How does a binder take hold of a surface that offers so little grease? This site on arsenate reductase (glutaredoxin) from Corynebacterium is lined largely with positive charges, amides and hydroxyls, many of them on loops. Such groups are comfortable in water, and a binder that covers them has to replace the hydrogen bonds it takes away. The binder here is a nanobody, examined through a ranked series of mutants. All structures and outcomes come from a computational prediction rather than a measurement, and real binding may differ.

The target sequence: MITIYHNSHCSKSRAALEFLQDRGGEDVQIINYLSSPPSEDALRELLRKAGLTPHQAIRTNEQLYQELGLSPETSDDELIATMVKHPQLIQRPFVSTDKGVRLARPMEVIEEIL

The starting nanobody: EVQLVESGGGLVQAGGSLRLSCAASGFLVSDHLMGWYRQAPGKQRVVVASIDDDGNILYSNSVKGRFTISRDNAKNTVYLQMNSLKPEDTAVYYCAKNGDDDENNLPAHMAYWGQGTQVTVSS

The two are predicted to dock like this:
């Protein structure tokens, strides 16, 4: 089972999905994380397995980041809670397999967990 | 090799306009988060505007409605159109590219910087 946290309006998310689907073999589960956001615990686990901090996985180029007063000083716990509440702030795409989790930026890192 | 070359700075009276250009080489501007940053004397470098590879745009509150970031992918160039300039806009303006794995537009996350171009707005 391969899971991708997908946004169809994101070119990197589309490229990752196409790569996974063209590979064949395993079923690819697509999660639209904007409509079905992860829980705080699920997001923490994704980040832990990917080796990323919340600061490395939040999208600072969203106007909402500035509007909410987020900064490099914001705690990890507050970032997690905020990202779950406002999933457009979550960087994409995360890919999960039985071998681990990667943020597919660049896309080639997916191969490490296949 | 990555290079960023800013141009278009200068002296302008308040209320005036300038257009900054950032010619990039060694990568495609369409593939990365690109931004304009400024540093006023004695201040930290701060984001002015950014545009990511999906076309998502952010403006700082101090320039929203007055400045426009854009890019021309065929020329591999990023622009900052600055209208209704104020003396407070006086700064060195820098073009920057993020790191390959990062869409964070904060200055600490930018991997490559141009040399900067001075903008001076007189009252």
């Amino acid at each position: 089972m391969i899971t991708i946290y997908h946004n169809s309006h994101c070119s990197k998310s589309r490229a990752a999905l196409e790569f996974l689907q063209d590979r064949g073999g395993e079923d690819v589960q697509i999660i639209n994380y904007l409509s079905s956001p992860p829980s705080e615990d699920a997001l923490r686990e994704l980040l832990r397995k990917a080796g990323l901090t919340p600061h490395q996985a939040i999208r600072t180029n969203e106007q909402l980041y500035q509007e909410l007063g987020l900064s490099p000083e914001t705690s990890d716990d507050e970032l997690i809670a905020t990202m779950v509440k406002h999933p457009q702030l979550i960087q994409r795409p995360f890919v999960s397999t039985d071998k681990g989790v990667r943020l597919a930026r660049p896309m080639e890192v997916i191969e490490e967990i296949l | 090799e990555v290079q960023l070359v800013e141009s278009g700075g200068g002296l302008v009276q308040a209320g005036g306009s300038l257009r900054l250009s950032c010619a990039a080489s060694g990568f495609l501007v369409s593939d990365h988060l690109m931004g304009w940053y400024r540093q006023a004397p004695g201040k930290q470098r701060v984001v002015v505007a950014s545009i990511d590879d999906d076309g998502n745009i952010l403006y700082s509150n101090s320039v929203k409605g007055r400045f426009t970031i854009s890019r021309d992918n065929a020329k591999n160039t990023v622009y900052l159109q600055m209208n209704s300039l104020k003396p407070e806009d006086t700064a060195v303006y820098y073009c920057a590219k993020n790191g390959d794995d990062d869409e964070n537009n904060l200055p600490a996350h930018m991997a490559y910087w141009g040399q900067g171009t001075q903008v001076t707005v007189s009252s």

Residues are numbered sequentially along each chain, not by an antibody scheme. Every swap is made in the binder, on the best design so far, which at first is the starting nanobody.

Is N56T a gain, a loss or a wash? A predicted loss. In CDR2, binder N56 hydrogen-bonds with target N61, using both its backbone and its side chain. With threonine there, the prediction finds no reliable placement for the nanobody. Threonine is shorter and branches close to the backbone, so it may be unable to reproduce that geometry.

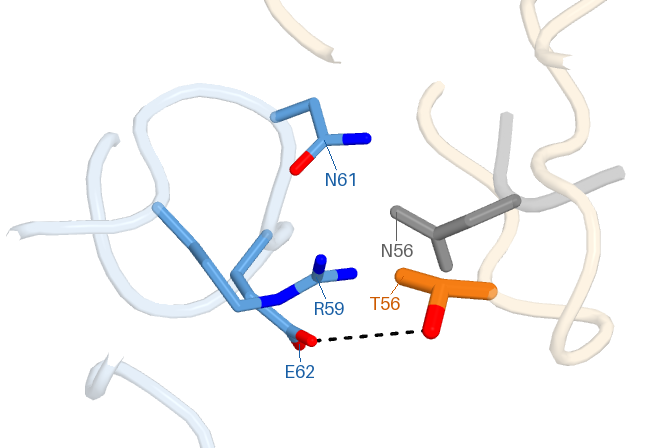
The N56T swap, with the old side chain in gray, the new one in orange, and target R59, N61 and E62 in blue. The close-ups each come from a single predicted structure, whose polar contacts are dashed; the text goes by what most predictions agree on, which may be fewer bonds.

If the D54E mutant were made, would it lose grip on the target? Yes, its grip is expected to loosen. Binder D54, in CDR2, rests against target C10, hydrogen-bonds to the backbone and hydroxyl of target S11, and forms a salt bridge with target R92. Glutamate keeps the charge, yet the mutant has no dependable pose. Its extra methylene probably carries the carboxylate past these partners.

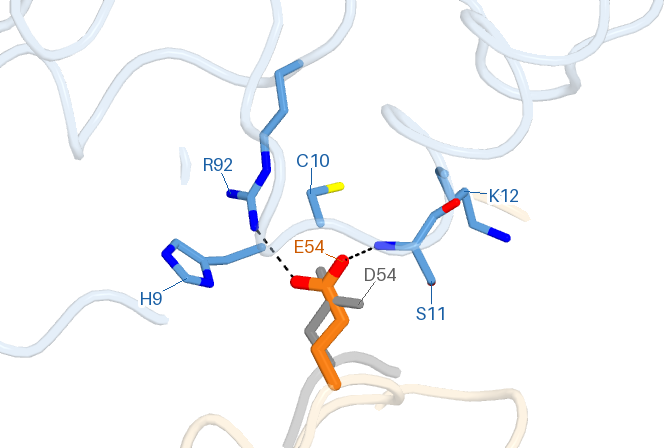
D54E beside target H9, C10, S11, K12 and R92.

Is D53W worth making? Probably not, since binding is predicted to fall. Binder D53, also in CDR2, pairs with the positive charge of target K12. Tryptophan puts a large neutral ring in place of the acid, and the modelled complex becomes uncertain. Either the missing charge or the added bulk could be responsible.

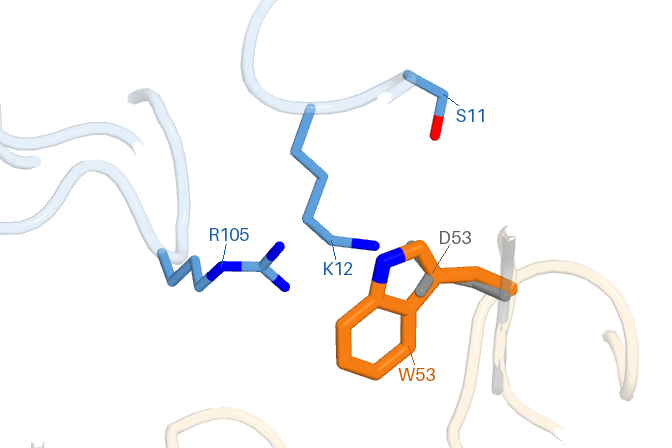
The D53W mutant laid onto the earlier design's pose, with target S11, K12 and R105.

Relative to the best design so far, is L106H a tighter or a looser binder? Looser, by prediction. In CDR3, binder L106 lies against target T60 and P72, a small nonpolar foothold. Histidine is flatter and more polar, and likely a poorer match for a threonine methyl and a proline ring. The mutant's placement is too doubtful to show any new contacts.

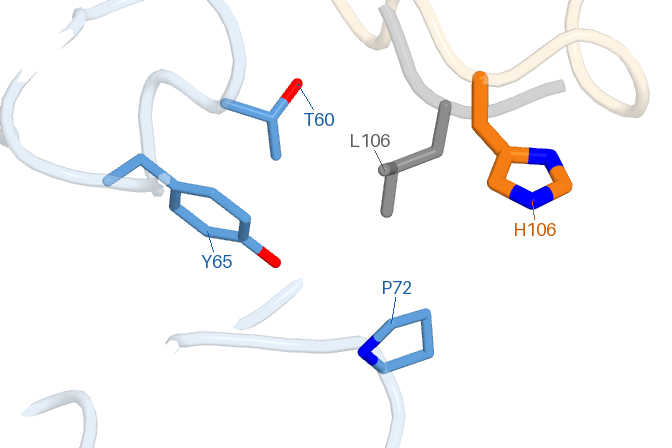
L106H near target T60, Y65 and P72.

A quick check on D54N: gain, loss or wash? A computed loss, with no trustworthy bound arrangement. Asparagine is about the size of aspartate, but it cannot form the salt bridge to target R92 and should accept hydrogen bonds from target S11 less strongly. Read alongside D54E, this suggests that the position needs both the charge and the short reach.

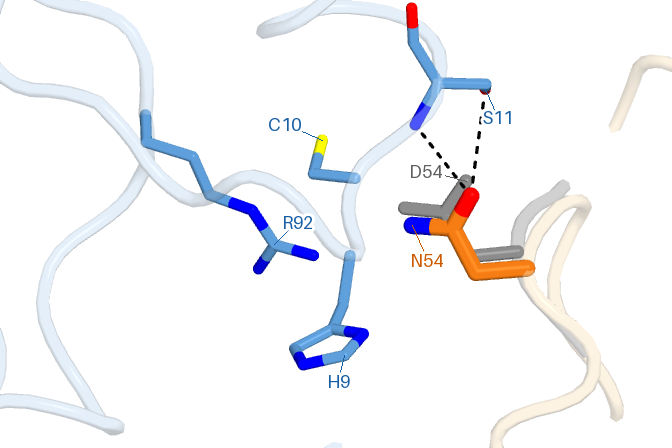
D54N with target H9, C10, S11 and R92.

Would N105F cost the nanobody some of its grip? Yes, a weaker hold is predicted. Binder N105, in CDR3, sits against target T60 and hydrogen-bonds with it and with target N61. A phenyl ring needs more room and has no polar group to offer them, which may be why this mutant does not settle into a clear pose.

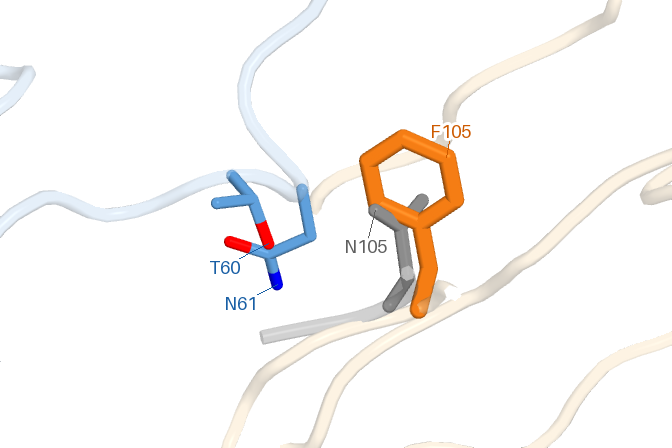
N105F next to target T60 and N61.

Is N105S worth a try? Probably not, as binding is expected to drop. Serine can hydrogen-bond, but its hydroxyl may fall short of target T60 and N61, and the docking is again uncertain. With both a larger and a smaller residue faring worse, the reach and bonding pattern of the amide seem to matter.

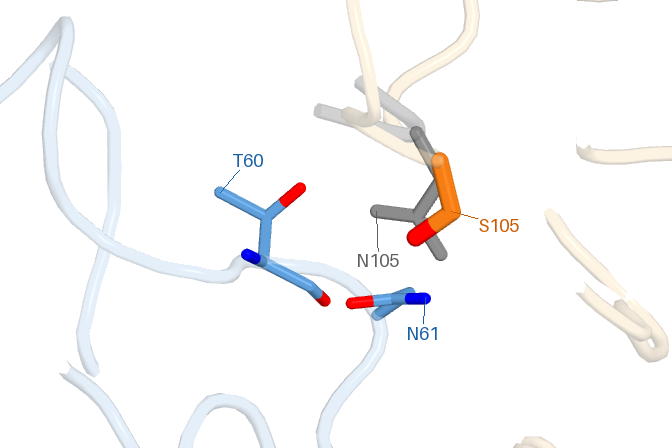
N105S next to target T60 and N61.

Does L106I bind more tightly or more loosely than the best design so far? More loosely, the prediction says, and without a convincing pose. Isoleucine is as greasy as leucine but branches one carbon nearer the backbone. The fit against target T60 and P72 therefore appears to depend on shape as well as nonpolar character.

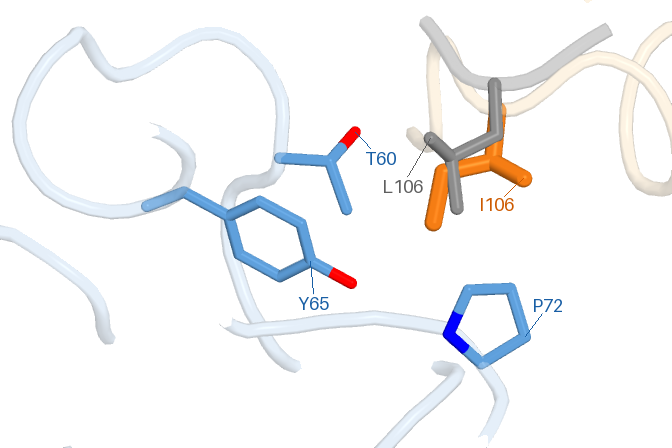
L106I near target T60, Y65 and P72.

Does D54W come out as a gain, a loss or a wash? A modelled loss. Tryptophan has no carboxylate for target S11 and R92, and is probably too large for the spot beside target C10. The nanobody cannot be placed with any assurance. As with the other swaps here, a small acid looks like the better fit.

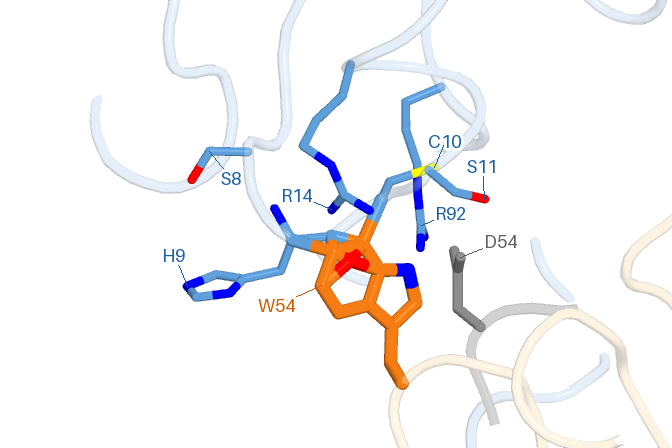
D54W among target S8, H9, C10, S11, R14 and R92.

If L33N were made, would the hold on the target slacken? Yes, it is predicted to. Binder L33, in CDR1, leans on target N61. An asparagine might seem a natural partner for another amide, but no well-defined complex emerges. Leucine may supply a supporting surface that works without the precise alignment a hydrogen bond demands.

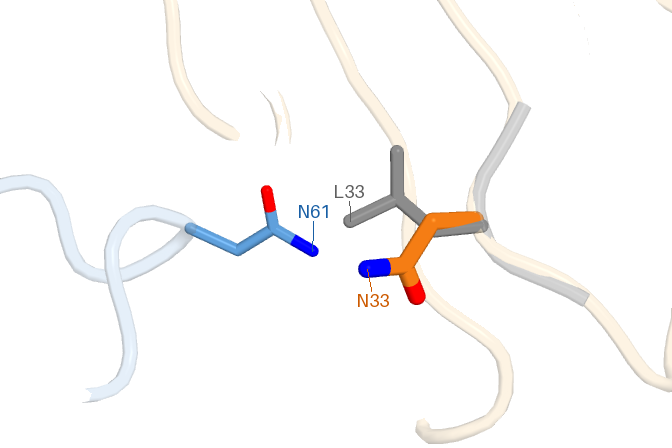
L33N beside target N61.

What about I51T, is it worth it? Not for binding, where no real change is expected. Binder I51, in CDR2, only grazes target N61, and threonine makes no lasting contact at all. A hydrogen bond from the backbone of binder D31 to target K12 disappears without evident cost. The starting nanobody remains the best design so far.

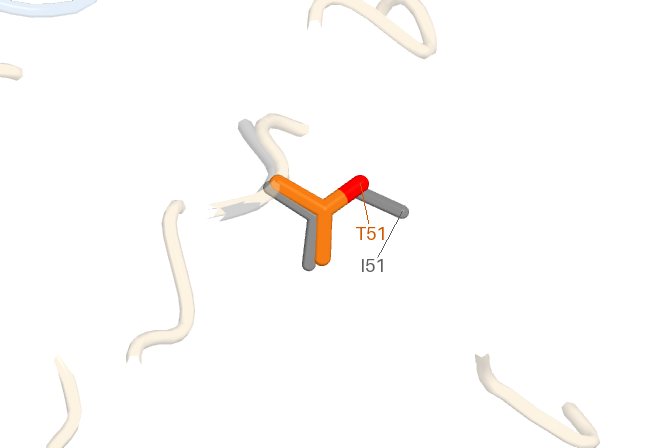
The I51T swap, with no target residue close enough to be drawn.

Next to the best design so far, is D102I tighter or looser? Much tighter, by prediction, and the swap is carried forward. Binder D102, in CDR3, has no steady partner on the target, whereas isoleucine settles against target Q56. Elsewhere, binder N105 gives up its hydrogen bond to target N61. Trading an unpaired charge for a packing surface plausibly helps, because a charge is costly to draw out of water. Still, the contacts alone hardly explain so large a gain.

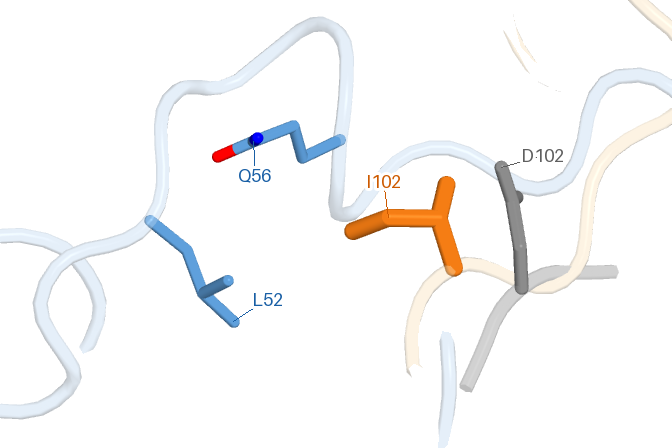
D102I with target L52 and Q56.

On the design carrying I102, is L58F a gain, a loss or a wash? A large predicted gain, making this mutant the best design so far. Binder L58, in CDR2, lies against target N61 and Q63. Phenylalanine keeps those contacts and extends to target Q66, probably because its broad, flat ring is a good surface for amide side chains to rest on.

The surrounding hydrogen bonds shift too. New ones join binder D52 to target N61, binder D53 to target S11, and the backbone of binder D101 to target R105. Target N61 loses its bonds to binder S50 and the backbone of binder N56, and target K12 loses its bond to the backbone of binder D31. Part of the benefit may come from this resettling.

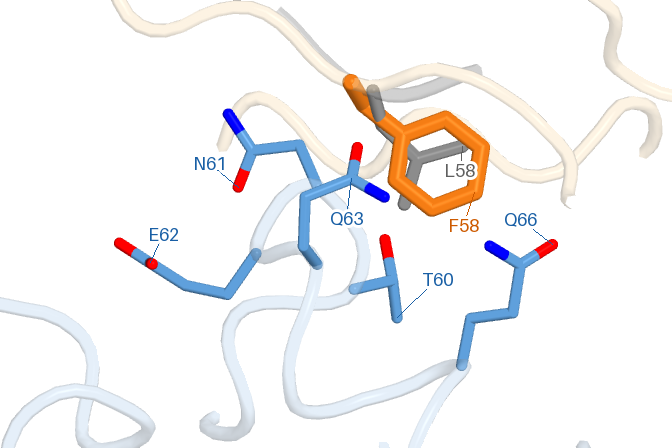
L58F with target T60, N61, E62, Q63 and Q66.

Would adding D52W loosen the grip? Yes, it is predicted to loosen sharply, and the swap is left behind. Binder D52, in CDR2, forms a salt bridge with target R59 and a hydrogen bond with target N61. With tryptophan, no credible binding pose remains. The ring removes the charge pairing and probably crowds its neighbours as well.

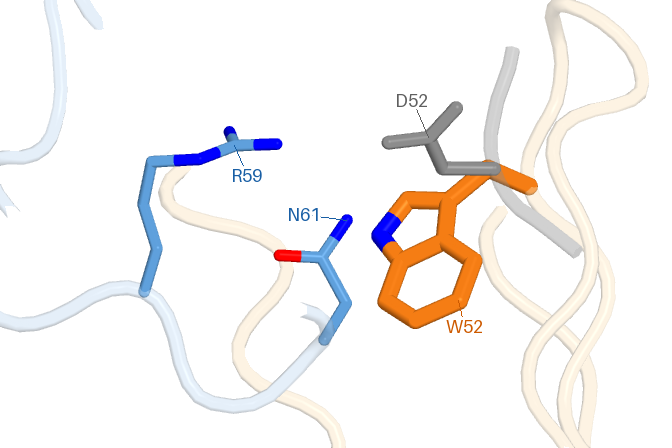
D52W beside target R59 and N61.

Is E103D worth making? Probably, yes. A gain in binding is predicted, and the swap joins D102I/L58F in the best design so far. Binder E103, in CDR3, forms salt bridges with target K12 and R105. Aspartate lets go of target K12 and pairs with target R59, R92 and R105, while its backbone hydrogen-bonds to the backbone of target T60. The shorter side chain seems to seat the same charge better among the arginines. Nearby, binder I102 comes to rest on target R105 and loses a backbone hydrogen bond to target Q91, and binder D101 moves off target P106.

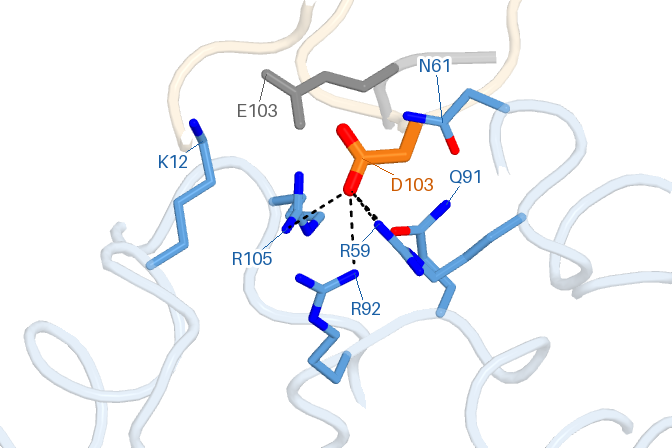
E103D among target K12, R59, N61, Q91, R92 and R105.

On this updated design, does L106I give a tighter or a looser binder? A far looser one, by prediction, so leucine stays. Isoleucine still touches target T60 and P72, but binder D101 loses its packing against target K12 and R105 and its backbone hydrogen bond to the latter. Binder D54 regains a salt bridge with target R92 that had lapsed, which evidently does not compensate. The altered branching may shift CDR3, so that the cost appears several residues away.

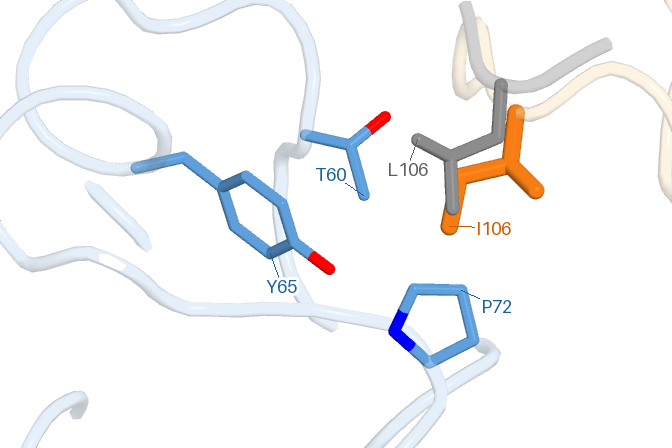
L106I with target T60, Y65 and P72.

A quick check on D103N: gain, loss or wash? A predicted loss, so aspartate is kept. The salt bridges to target R59, R92 and R105 vanish along with the backbone bond to target T60, and asparagine merely brushes target T60, N61, Q91 and R105. Binder I102 recovers its backbone hydrogen bond to target Q91 but slips off target R105. Since the side chains are nearly the same size, charge is the likely difference.

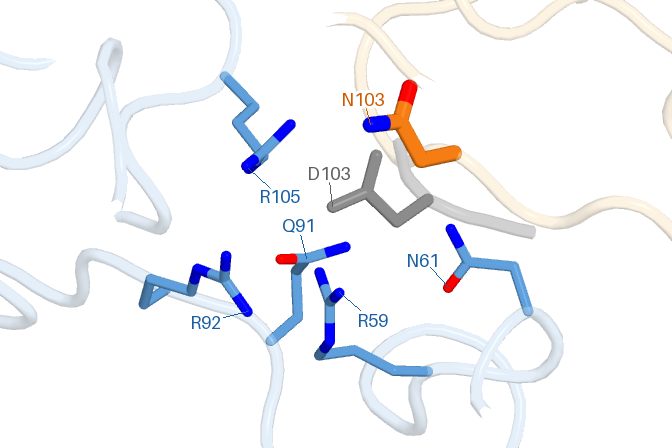
D103N among target R59, N61, Q91, R92 and R105.

Which design comes out best overall? The L58F/D102I/E103D mutant, which is predicted to bind far better than the start and has a confidently modelled interface.

Its sequence: EVQLVESGGGLVQAGGSLRLSCAASGFLVSDHLMGWYRQAPGKQRVVVASIDDDGNIFYSNSVKGRFTISRDNAKNTVYLQMNSLKPEDTAVYYCAKNGDDIDNNLPAHMAYWGQGTQVTVSS

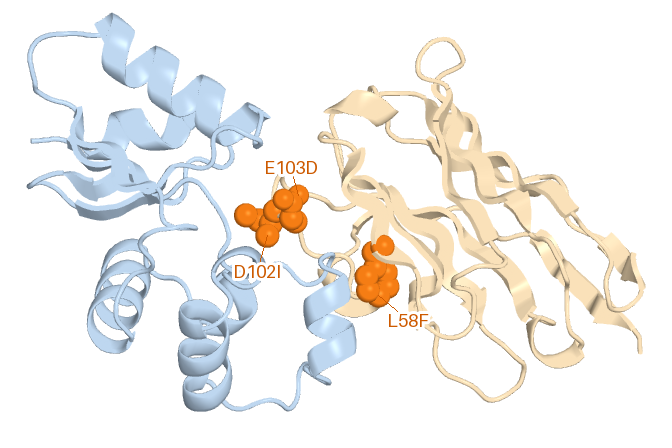
The whole final complex, with the target in pale blue, the binder in pale orange, and the side chains changed by L58F/D102I/E103D as orange spheres.

What, then, does this target want from a binder? The predictions favor short acids facing its positive and hydrogen-bonding groups: binder D52 at target R59, binder D53 at target K12, binder D54 at target C10 and S11, and binder D103 among target R59, R92 and R105. Along target T60 and N61 they favor amides, with binder N56 and N105 outperforming the replacements tried. Binder N104 also bonds to target T60, and the binder's own framework N61 to target Q66, though neither is tested by a swap.

Around this polar core, the predictions favor nonpolar side chains of particular shapes: binder L33 on target N61, binder F58 across target N61, Q63 and Q66, binder I102 on target R105, and binder L106 on target T60 and P72. They argue against bulky rings at binder positions 52, 53, 54 and 105, longer or neutral stand-ins for aspartate at 54 and 103, short hydroxyl side chains at 56 and 105, and polar residues at 33 and 106. Even a swap as mild as leucine to isoleucine at binder position 106 is predicted to weaken binding.